Client: The target is a DUF2007 domain-containing protein from Sutterellaceae: MFSKKDTTRKLGTWPDPVTADIAAGTLKASGIDCEVRNTLLWSAAGELPPDICAPEIWLTDARDMARARAILKEIAENAEAPAWVCPNCGETIEAQFGQCWKCASVKPAKP

The starting nanobody, numbered sequentially along its chain, is: QVQLVESGGGLVQPGGSLRLSCAASGFTFRLYNMAWFRQAPGKEREGVSWLRRIFGRITYVDSVKDRFTISRHNANNTVYLQMNMLKPEDTAIYYCAARFFPFDSFEPGEIDYWGQGTQVTVSS

Computed backbone of the complex, before any changes:
């Protein structure tokens, strides 16, 4: 008899389905039930303004809101750390990786 | 340590203008929606203008539309509020606020970071 609508809450809006799916997957791996909504509207984005079609993540249990926000903020801020350039092959490597994916050179220590 | 530092407040006559600035540090500025709130004496803090990270959408409370302009300068980690045609009812402490980009609610209790506020007084 209970409606799911009484306990669900919108966490937020993402710029595209890929970033939304990654965020939702991260939350699920941390034990937080959630779903991505408006994926079908995204497929119609060429006919609608992008902000109307933007995917949303909804939490099944509003009590997870604070934990979900903390997890996503931490991951997003770590991903924004500056990239580094491999001194051996010149490839640009995202900050969270300690090794070059192309030549396996280890991230240099600070001079 | 996160800091939002407002400046540019002051005393101005009706019809005058002020430009508020909010200098941000201690967090990844470009990941955040930015907003201005104000709190008049004896009133609850209210939203004035919101500048969203996603698609750059700007919203104003109706009472300030066409008079106030919000903007951000990511290179300097600064948000501005240009306030024109000021009225006595605009008198308030103005607060800079930041909200992590995917979170859509701007209720005061859900804001991530607050500035300490700057006083704007409009009186003849």
């Amino acid at each position: 008899m209970f409606s799911k609508k009484d306990t669900t809450r919108k966490l937020g809006t993402w710029p595209d389905p890929v970033t939304a799916d990654i965020a939702a997957g991260t939350l699920k791996a941390s034990g937080i039930d959630c779903e991505v909504r408006n994926t079908l509207l995204w497929s119609a984005a060429g006919e609608l303004p992008p902000d109307i079609c933007a995917p949303e993540i909804w939490l099944t249990d509003a009590r997870d809101m604070a934990r979900a926000r903390a997890i996503l903020k931490e991951i997003a801020e770590n991903a924004e750390a500056p990239a580094w350039v491999c001194p051996n092959c010149g490839e640009t490597i995202e900050a969270q990786f300690g090794q070059c994916w192309k030549c396996a050179s280890v991230k240099p220590a600070k001079p | 340590q996160v800091q939002l530092v407002e400046s540019g407040g002051g005393l101005v006559q009706p019809g005058g203008s002020l430009r508020l600035s909010c200098a941000a540090s201690g967090f990844t500025f470009r990941l955040y929606n930015m907003a201005w709130f104000r709190q008049a004496p004896g009133k609850e803090r209210e939203g004035v203008s919101w500048l969203r990270r996603i698609f750059g959408r700007i919203t104003y409370v109706d009472s300030v539309k066409d008079r106030f302009t919000i903007s951000r300068h990511n290179a300097n980690n600064t948000v501005y509020l240009q306030m024109n045609m000021l009225k006595p009812e605009d008198t308030a402490i103005y607060y800079c606020a930041a909200r992590f980009f995917p979170f859509d609610s701007f209720e005061p209790g859900e804001i991530d970071y607050w500035g300490q506020g700057t006083q704007v007084t409009v009186s003849s």

All structures and binding effects here are computed predictions, not measurements.

What does P102W/F103Y do in the first step?

Consultant: It is predicted to weaken binding. In the binder's CDR3 loop, P102 makes a backbone hydrogen bond with target T13 and rests against W14, while F103 contacts target L11 and R69. The bulkier pair cannot be placed reliably, so the starting design stays.

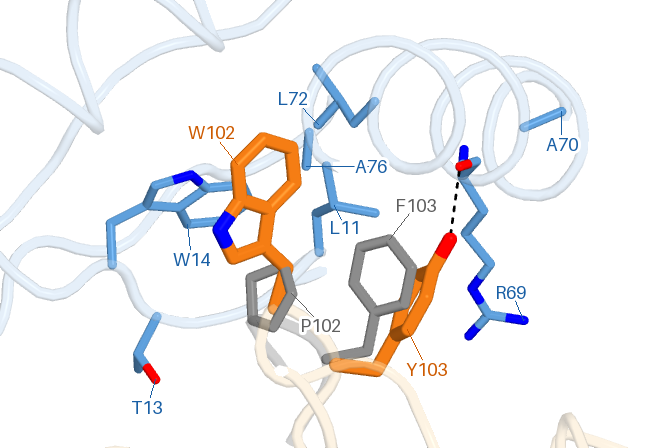
P102W/F103Y near target L11, T13, W14 and R69, with old side chains gray, new ones orange and target residues blue. Each close-up shows one of several predicted models, with close polar atoms joined by dashes; only those that persist from model to model count as bonds in the text.

Client: And R30K/D104L?

Consultant: Predicted affinity decreases, and the binding geometry becomes uncertain. R30 in CDR1 forms a salt bridge with target E80; D104 in CDR3 forms one with target K10 and hydrogen-bonds to T13. Lysine keeps its charge, whereas leucine can make neither polar contact, making D104L the likelier cause.

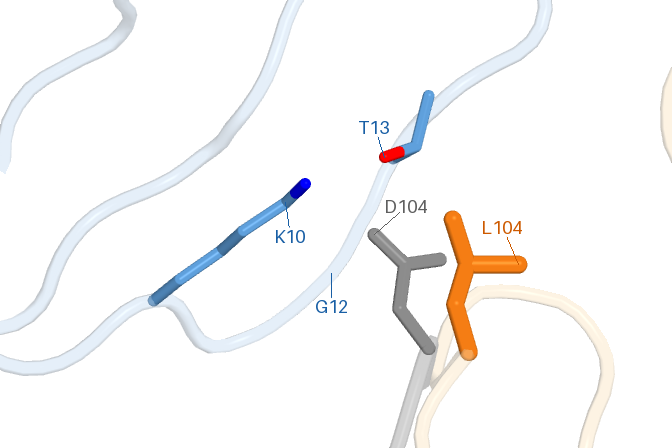
D104L beside target K10, G12 and T13.

Client: What about F101W alone?

Consultant: This substitution is computed to be favorable. F101 in CDR3 only grazes target T13, W14 and P15, but tryptophan settles against W14 and P15. Its broader ring probably covers this nonpolar patch better. This becomes the best design so far.

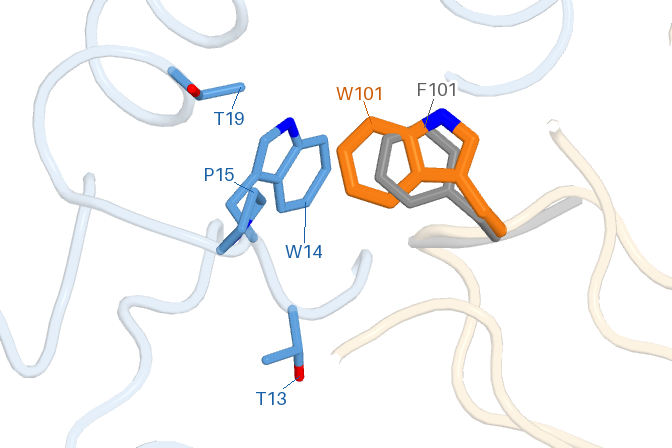
F101W beside target T13, W14 and P15.

Client: How does F103L/Y113F compare with that?

Consultant: It is far inferior by the score, with no dependable docking. Leucine replaces the ring lying against target L11 and R69, and phenylalanine lacks the hydroxyl through which Y113 in CDR3 bonds to target K73. Either loss could matter.

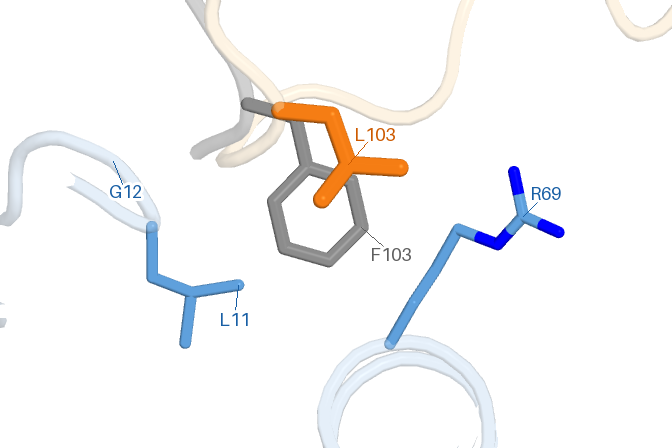
F103L beside target L11, G12 and R69.

Client: What happens with T28I/P102H?

Consultant: Predicted affinity is essentially unchanged. In CDR1, T28 just brushes target E77, while isoleucine contacts E77 and E80. H102 keeps proline's contacts and adds hydrogen bonds to target T13 and W14, but binder W101 loses its packing against W14. Gains and losses may cancel, and neither substitution is kept.

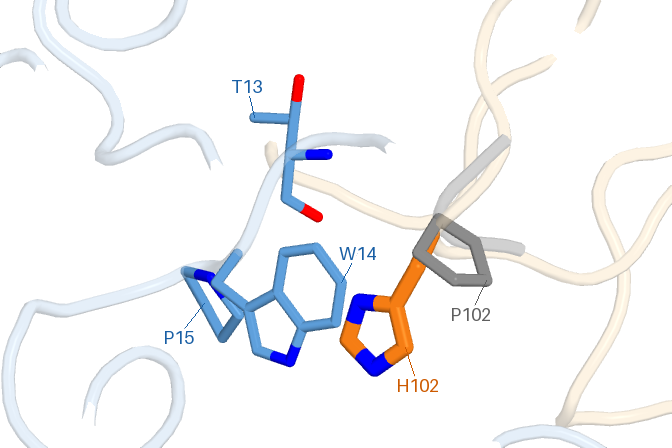
P102H beside target T13, W14 and P15.

Client: And F100M?

Consultant: It is predicted to weaken binding sharply. F100 in CDR3 lies against L72, K73 and A76 on a target helix. Methionine is also hydrophobic, yet yields no trustworthy complex, suggesting that this surface needs a flat, rigid ring.

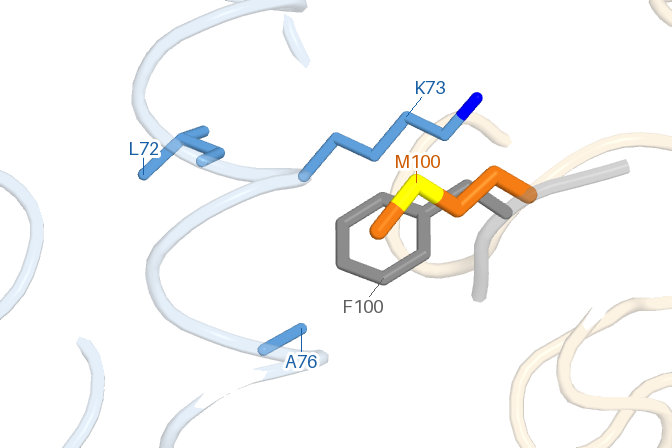
F100M beside target L72, K73 and A76.

Client: What does F55R do?

Consultant: It is computed to be strongly unfavorable. F55 in CDR2 covers target P50, D51 and A54. With a flexible, charged arginine there, no convincing arrangement emerges, perhaps because this design relies on that ring's packing.

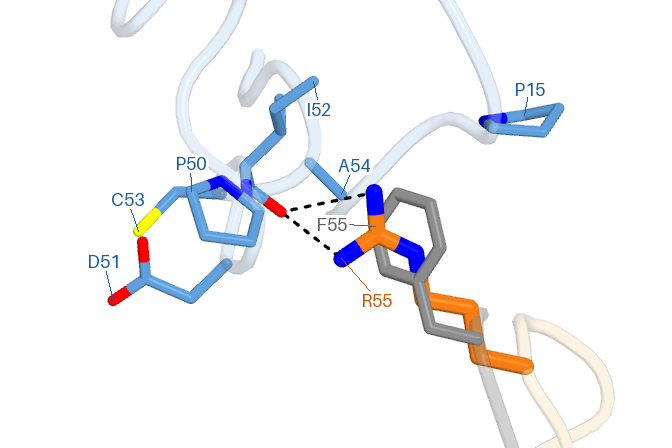
F55R beside target P50, D51 and A54.

Client: How about I54W/P102Q?

Consultant: Predicted affinity decreases greatly, and the binder's placement is unresolved. I54 in CDR2 now touches target P15, where tryptophan may be too large. Glutamine could loosen the backbone at target T13, although the earlier histidine keeps that bond, so proline is not indispensable.

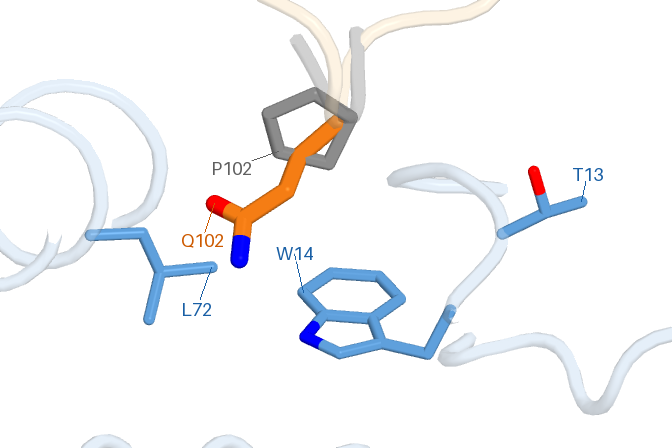
P102Q beside target T13, W14 and L72.

Client: And Y32R/Y113N?

Consultant: That pair is far inferior by the score. It removes two tyrosines that hydrogen-bond to the target helix, Y32 in CDR1 to E77 and Y113 to K73. The variant has no reliable model, so the two effects cannot be separated.

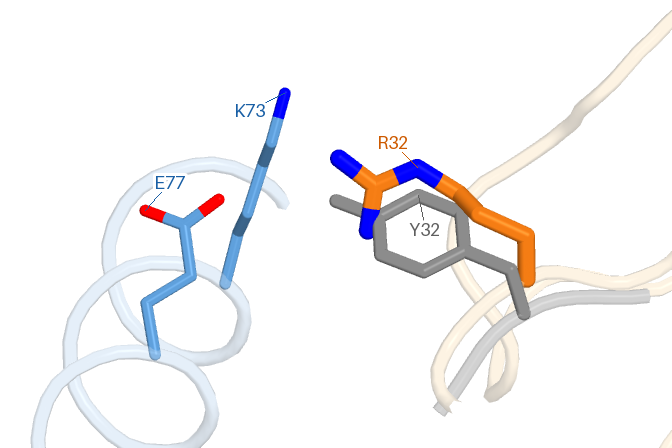
Y32R beside target K73 and E77.

Client: What if F55R returns as F55R/R99N?

Consultant: The combination is predicted to strengthen binding and becomes the best design so far. R99 in CDR3 sits near the like-charged target R69; asparagine replaces that repulsion with a hydrogen bond. Of the phenylalanine's contacts, R55 retains only target P50.

Other contacts shift too. Binder R53 pairs with target E94, F103 reaches L72 and E110 gains a backbone hydrogen bond with R69, while binder L31 leaves target A76 and E77, and R57 loses its salt bridge to D51. Since F55R alone scores poorly, R99N plausibly drives the gain, though it is never tested alone.

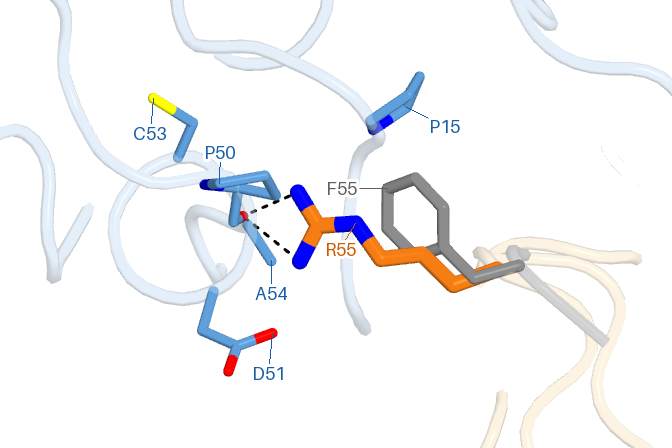
F55R near target P15, P50 and D51, with the old binder laid onto the new pose.

Client: From there, what does W101P/Y113F do?

Consultant: It is computed to be very unfavorable, leaving no credible docking. Binder W101 now contacts target W14, P15 and F97, a span proline is unlikely to cover. Y113F also removes the hydroxyl that bonds to target K73.

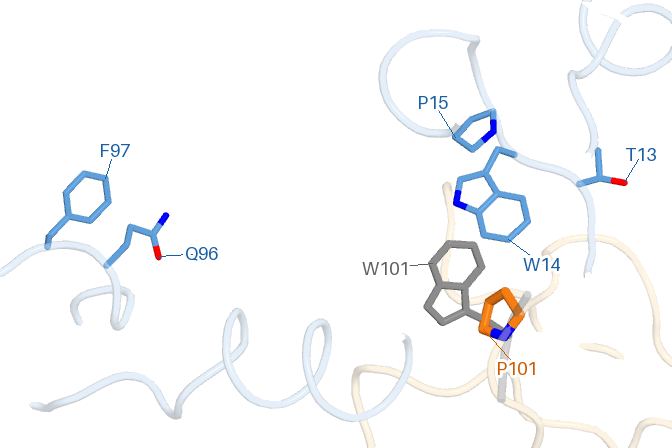
W101P beside target W14, P15 and F97.

Client: And W101V/E110D?

Consultant: Predicted affinity decreases steeply. Valine makes no lasting contact with the patch that tryptophan covers. In CDR3, D110 keeps the salt bridge to target R9 and the backbone bond with R69, but no longer touches M65. Binder I54 also leaves target P15, and new CDR1 contacts with A76 and E77 apparently cannot compensate.

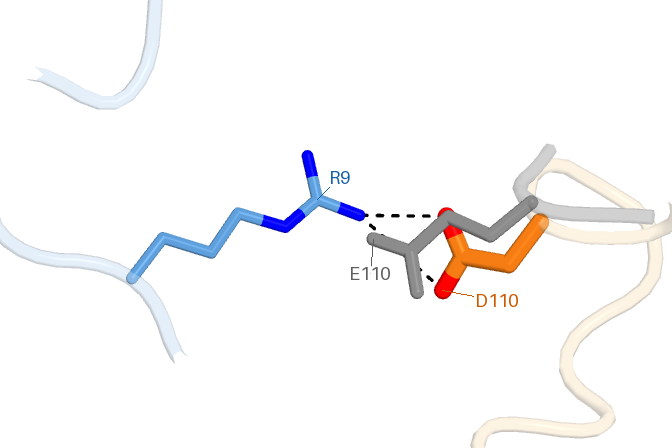
E110D beside target R9, with the old binder laid onto the new pose.

Client: What about L31D/G56D?

Consultant: It is superior by the score and becomes the best design so far. G56 in CDR2 has no stable contact, whereas aspartate forms a salt bridge with target K102. Binder R53 switches from target E94 to E91, I54 meets target W101, and R55 bonds to the backbone of target C100.

These gains may outweigh two repulsions: D56 lies near target E91, and D31 in CDR1 puts a negative charge by E94, where leucine had packed. Neither substitution can be credited alone.

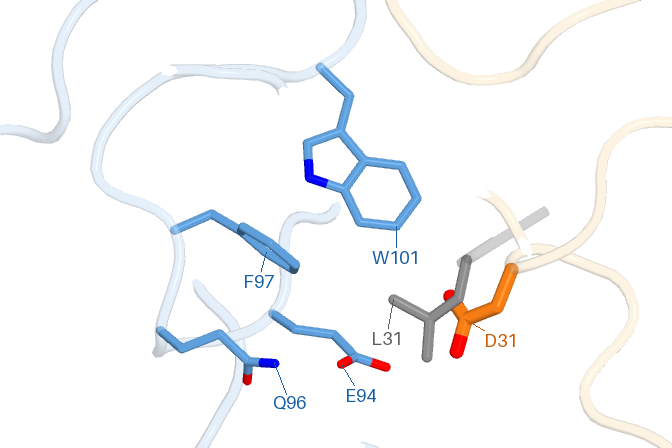
L31D near target E94, F97 and W101.

Client: How does R30L/D104F fare?

Consultant: It is predicted to weaken binding greatly, and the complex is poorly defined. R30 now rests against target T92, while D104 still engages target K10 and T13. Phenylalanine, like leucine earlier, cannot supply those polar contacts, though R30L may contribute.

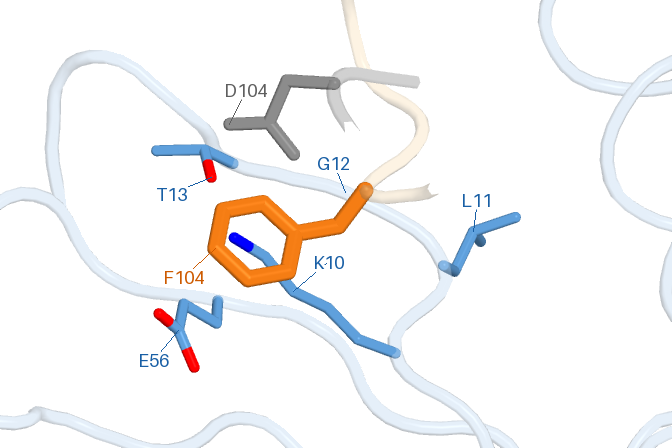
D104F near target K10 and T13, with the variant laid onto the earlier design's pose.

Client: And D112E?

Consultant: It is computed to be unfavorable. D112 in CDR3 bridges both R69 and K73 of the target, while glutamate holds only K73. Binder E110 picks up a salt bridge to R69 and Y113 bonds to K73, but N99 loses R69 and E110 loses M65. The extra methylene seems to disturb a closely spaced network.

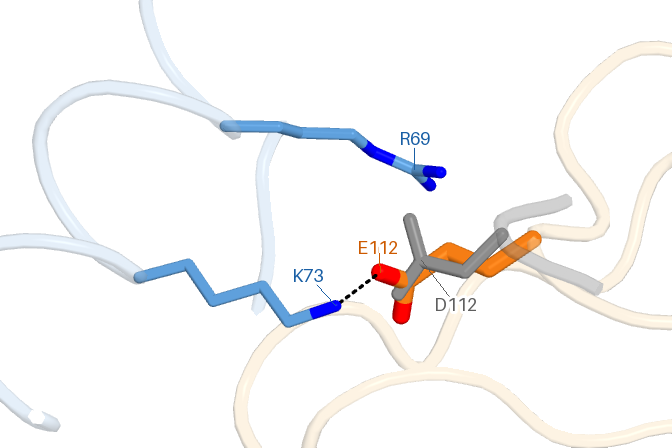
D112E beside target R69 and K73.

Client: What does D31L/D112S do?

Consultant: Predicted affinity decreases. Leucine removes the repulsion with target E94 and packs against E94 and target W101. Serine, however, gives up both salt bridges and only skims K73, and the N99 bond to R69 and E110 contact with M65 disappear. Those losses probably outweigh any benefit from leucine.

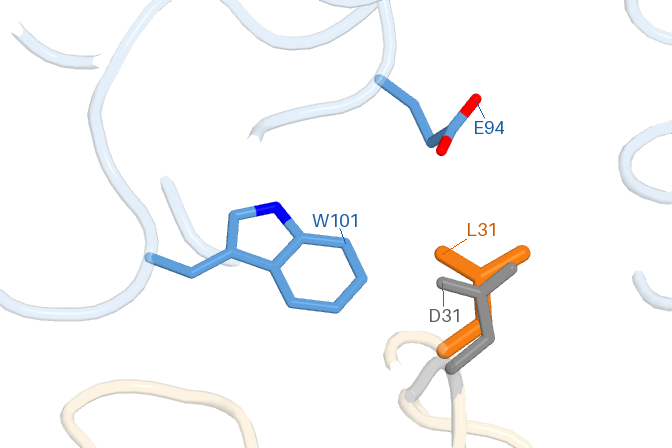
D31L beside target E94 and W101.

Client: And I54Y/D112Y?

Consultant: It is markedly inferior by the score. I54 fits against target T13, P15 and W101; tyrosine keeps P15 and touches A54 instead of the others. Binder R55 loses its bonds to the target backbone at P15 and C100, and D56 loses K102, suggesting that CDR2 is displaced. Y112 still lies against target K73 but forms neither salt bridge.

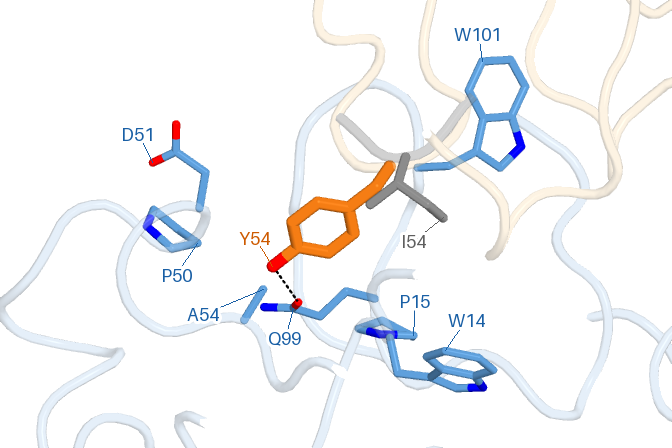
I54Y near target P15, A54 and W101.

Client: What about F103I?

Consultant: It is predicted to weaken binding substantially, with no well-supported docking. F103 now spans target L11, R69, L72 and K73. A shorter, branched side chain probably cannot fill the space between that strand and helix.

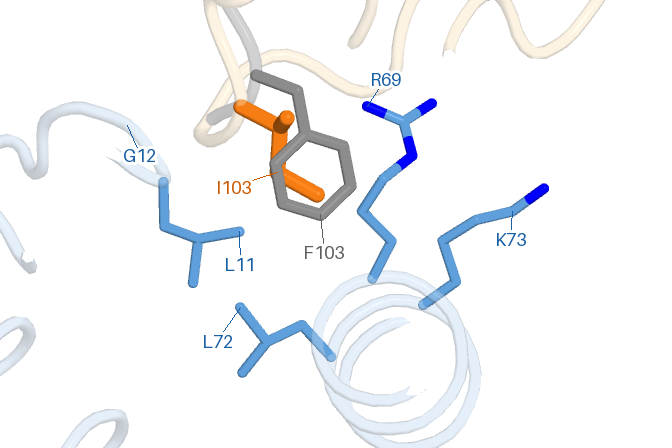
F103I beside target L11, R69, L72 and K73.

Client: And N99Y/D104Y?

Consultant: The pair is computed to be highly unfavorable, and its position on the target is uncertain. One tyrosine replaces the small amide bonded to target R69; the other removes the charge facing target K10. Crowding and lost polar contacts are both plausible causes.

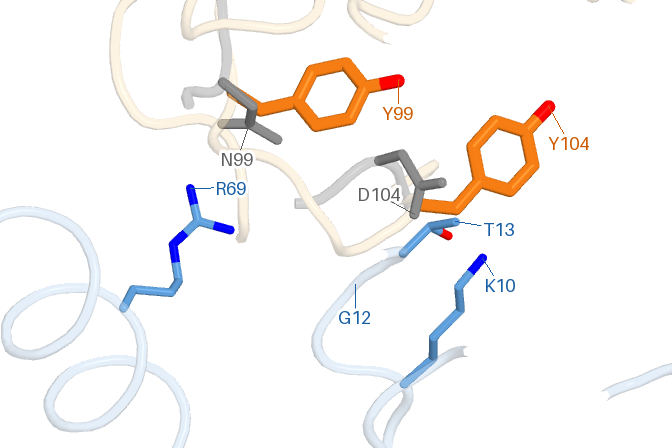
N99Y/D104Y near target K10, T13 and R69, with the variant laid onto the earlier design's pose.

Client: Which design is best overall?

Consultant: The one carrying L31D/F55R/G56D/R99N/F101W. It is far superior to the start by the score, although its predicted interface is only moderately confident. Its sequence is: QVQLVESGGGLVQPGGSLRLSCAASGFTFRDYNMAWFRQAPGKEREGVSWLRRIRDRITYVDSVKDRFTISRHNANNTVYLQMNMLKPEDTAIYYCAANFWPFDSFEPGEIDYWGQGTQVTVSS

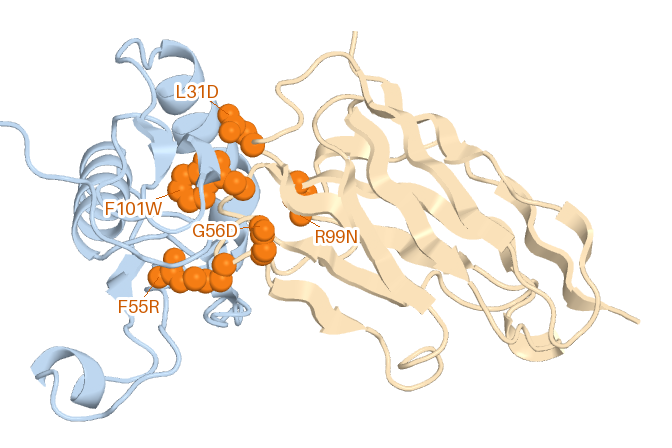
The final complex, with the target pale blue, the binder pale orange and side chains that differ from the start as orange spheres.

Client: What does this target want from a binder?

Consultant: The predictions favor an aromatic core in CDR3, with the clearest evidence from single substitutions: F100 on the target helix, W101 over target W14, P15 and F97, and F103 between target L11 and the helix. Beside them, P102 holds a backbone bond to target T13.

Around that core, they favor acidic residues facing the target's positive charges: D104 at K10, E110 at R9, and the short D112 between R69 and K73. Binder position 99 appears to suit a small, neutral hydrogen-bonding side chain. In CDR2, the favored set is R53 at target E91, a compact I54, R55 bonding to the target backbone and D56 at target K102, with R55 favorable only alongside R99N. The value of D31 remains unclear.

The predictions argue against replacing the core rings with aliphatic side chains, and against lengthening or neutralizing D112. With less certainty, because these changes come in pairs, they also disfavor hydrophobic residues at binder position 104, bulky rings at 54, removing the Y113 hydroxyl and placing a positive charge beside target R69.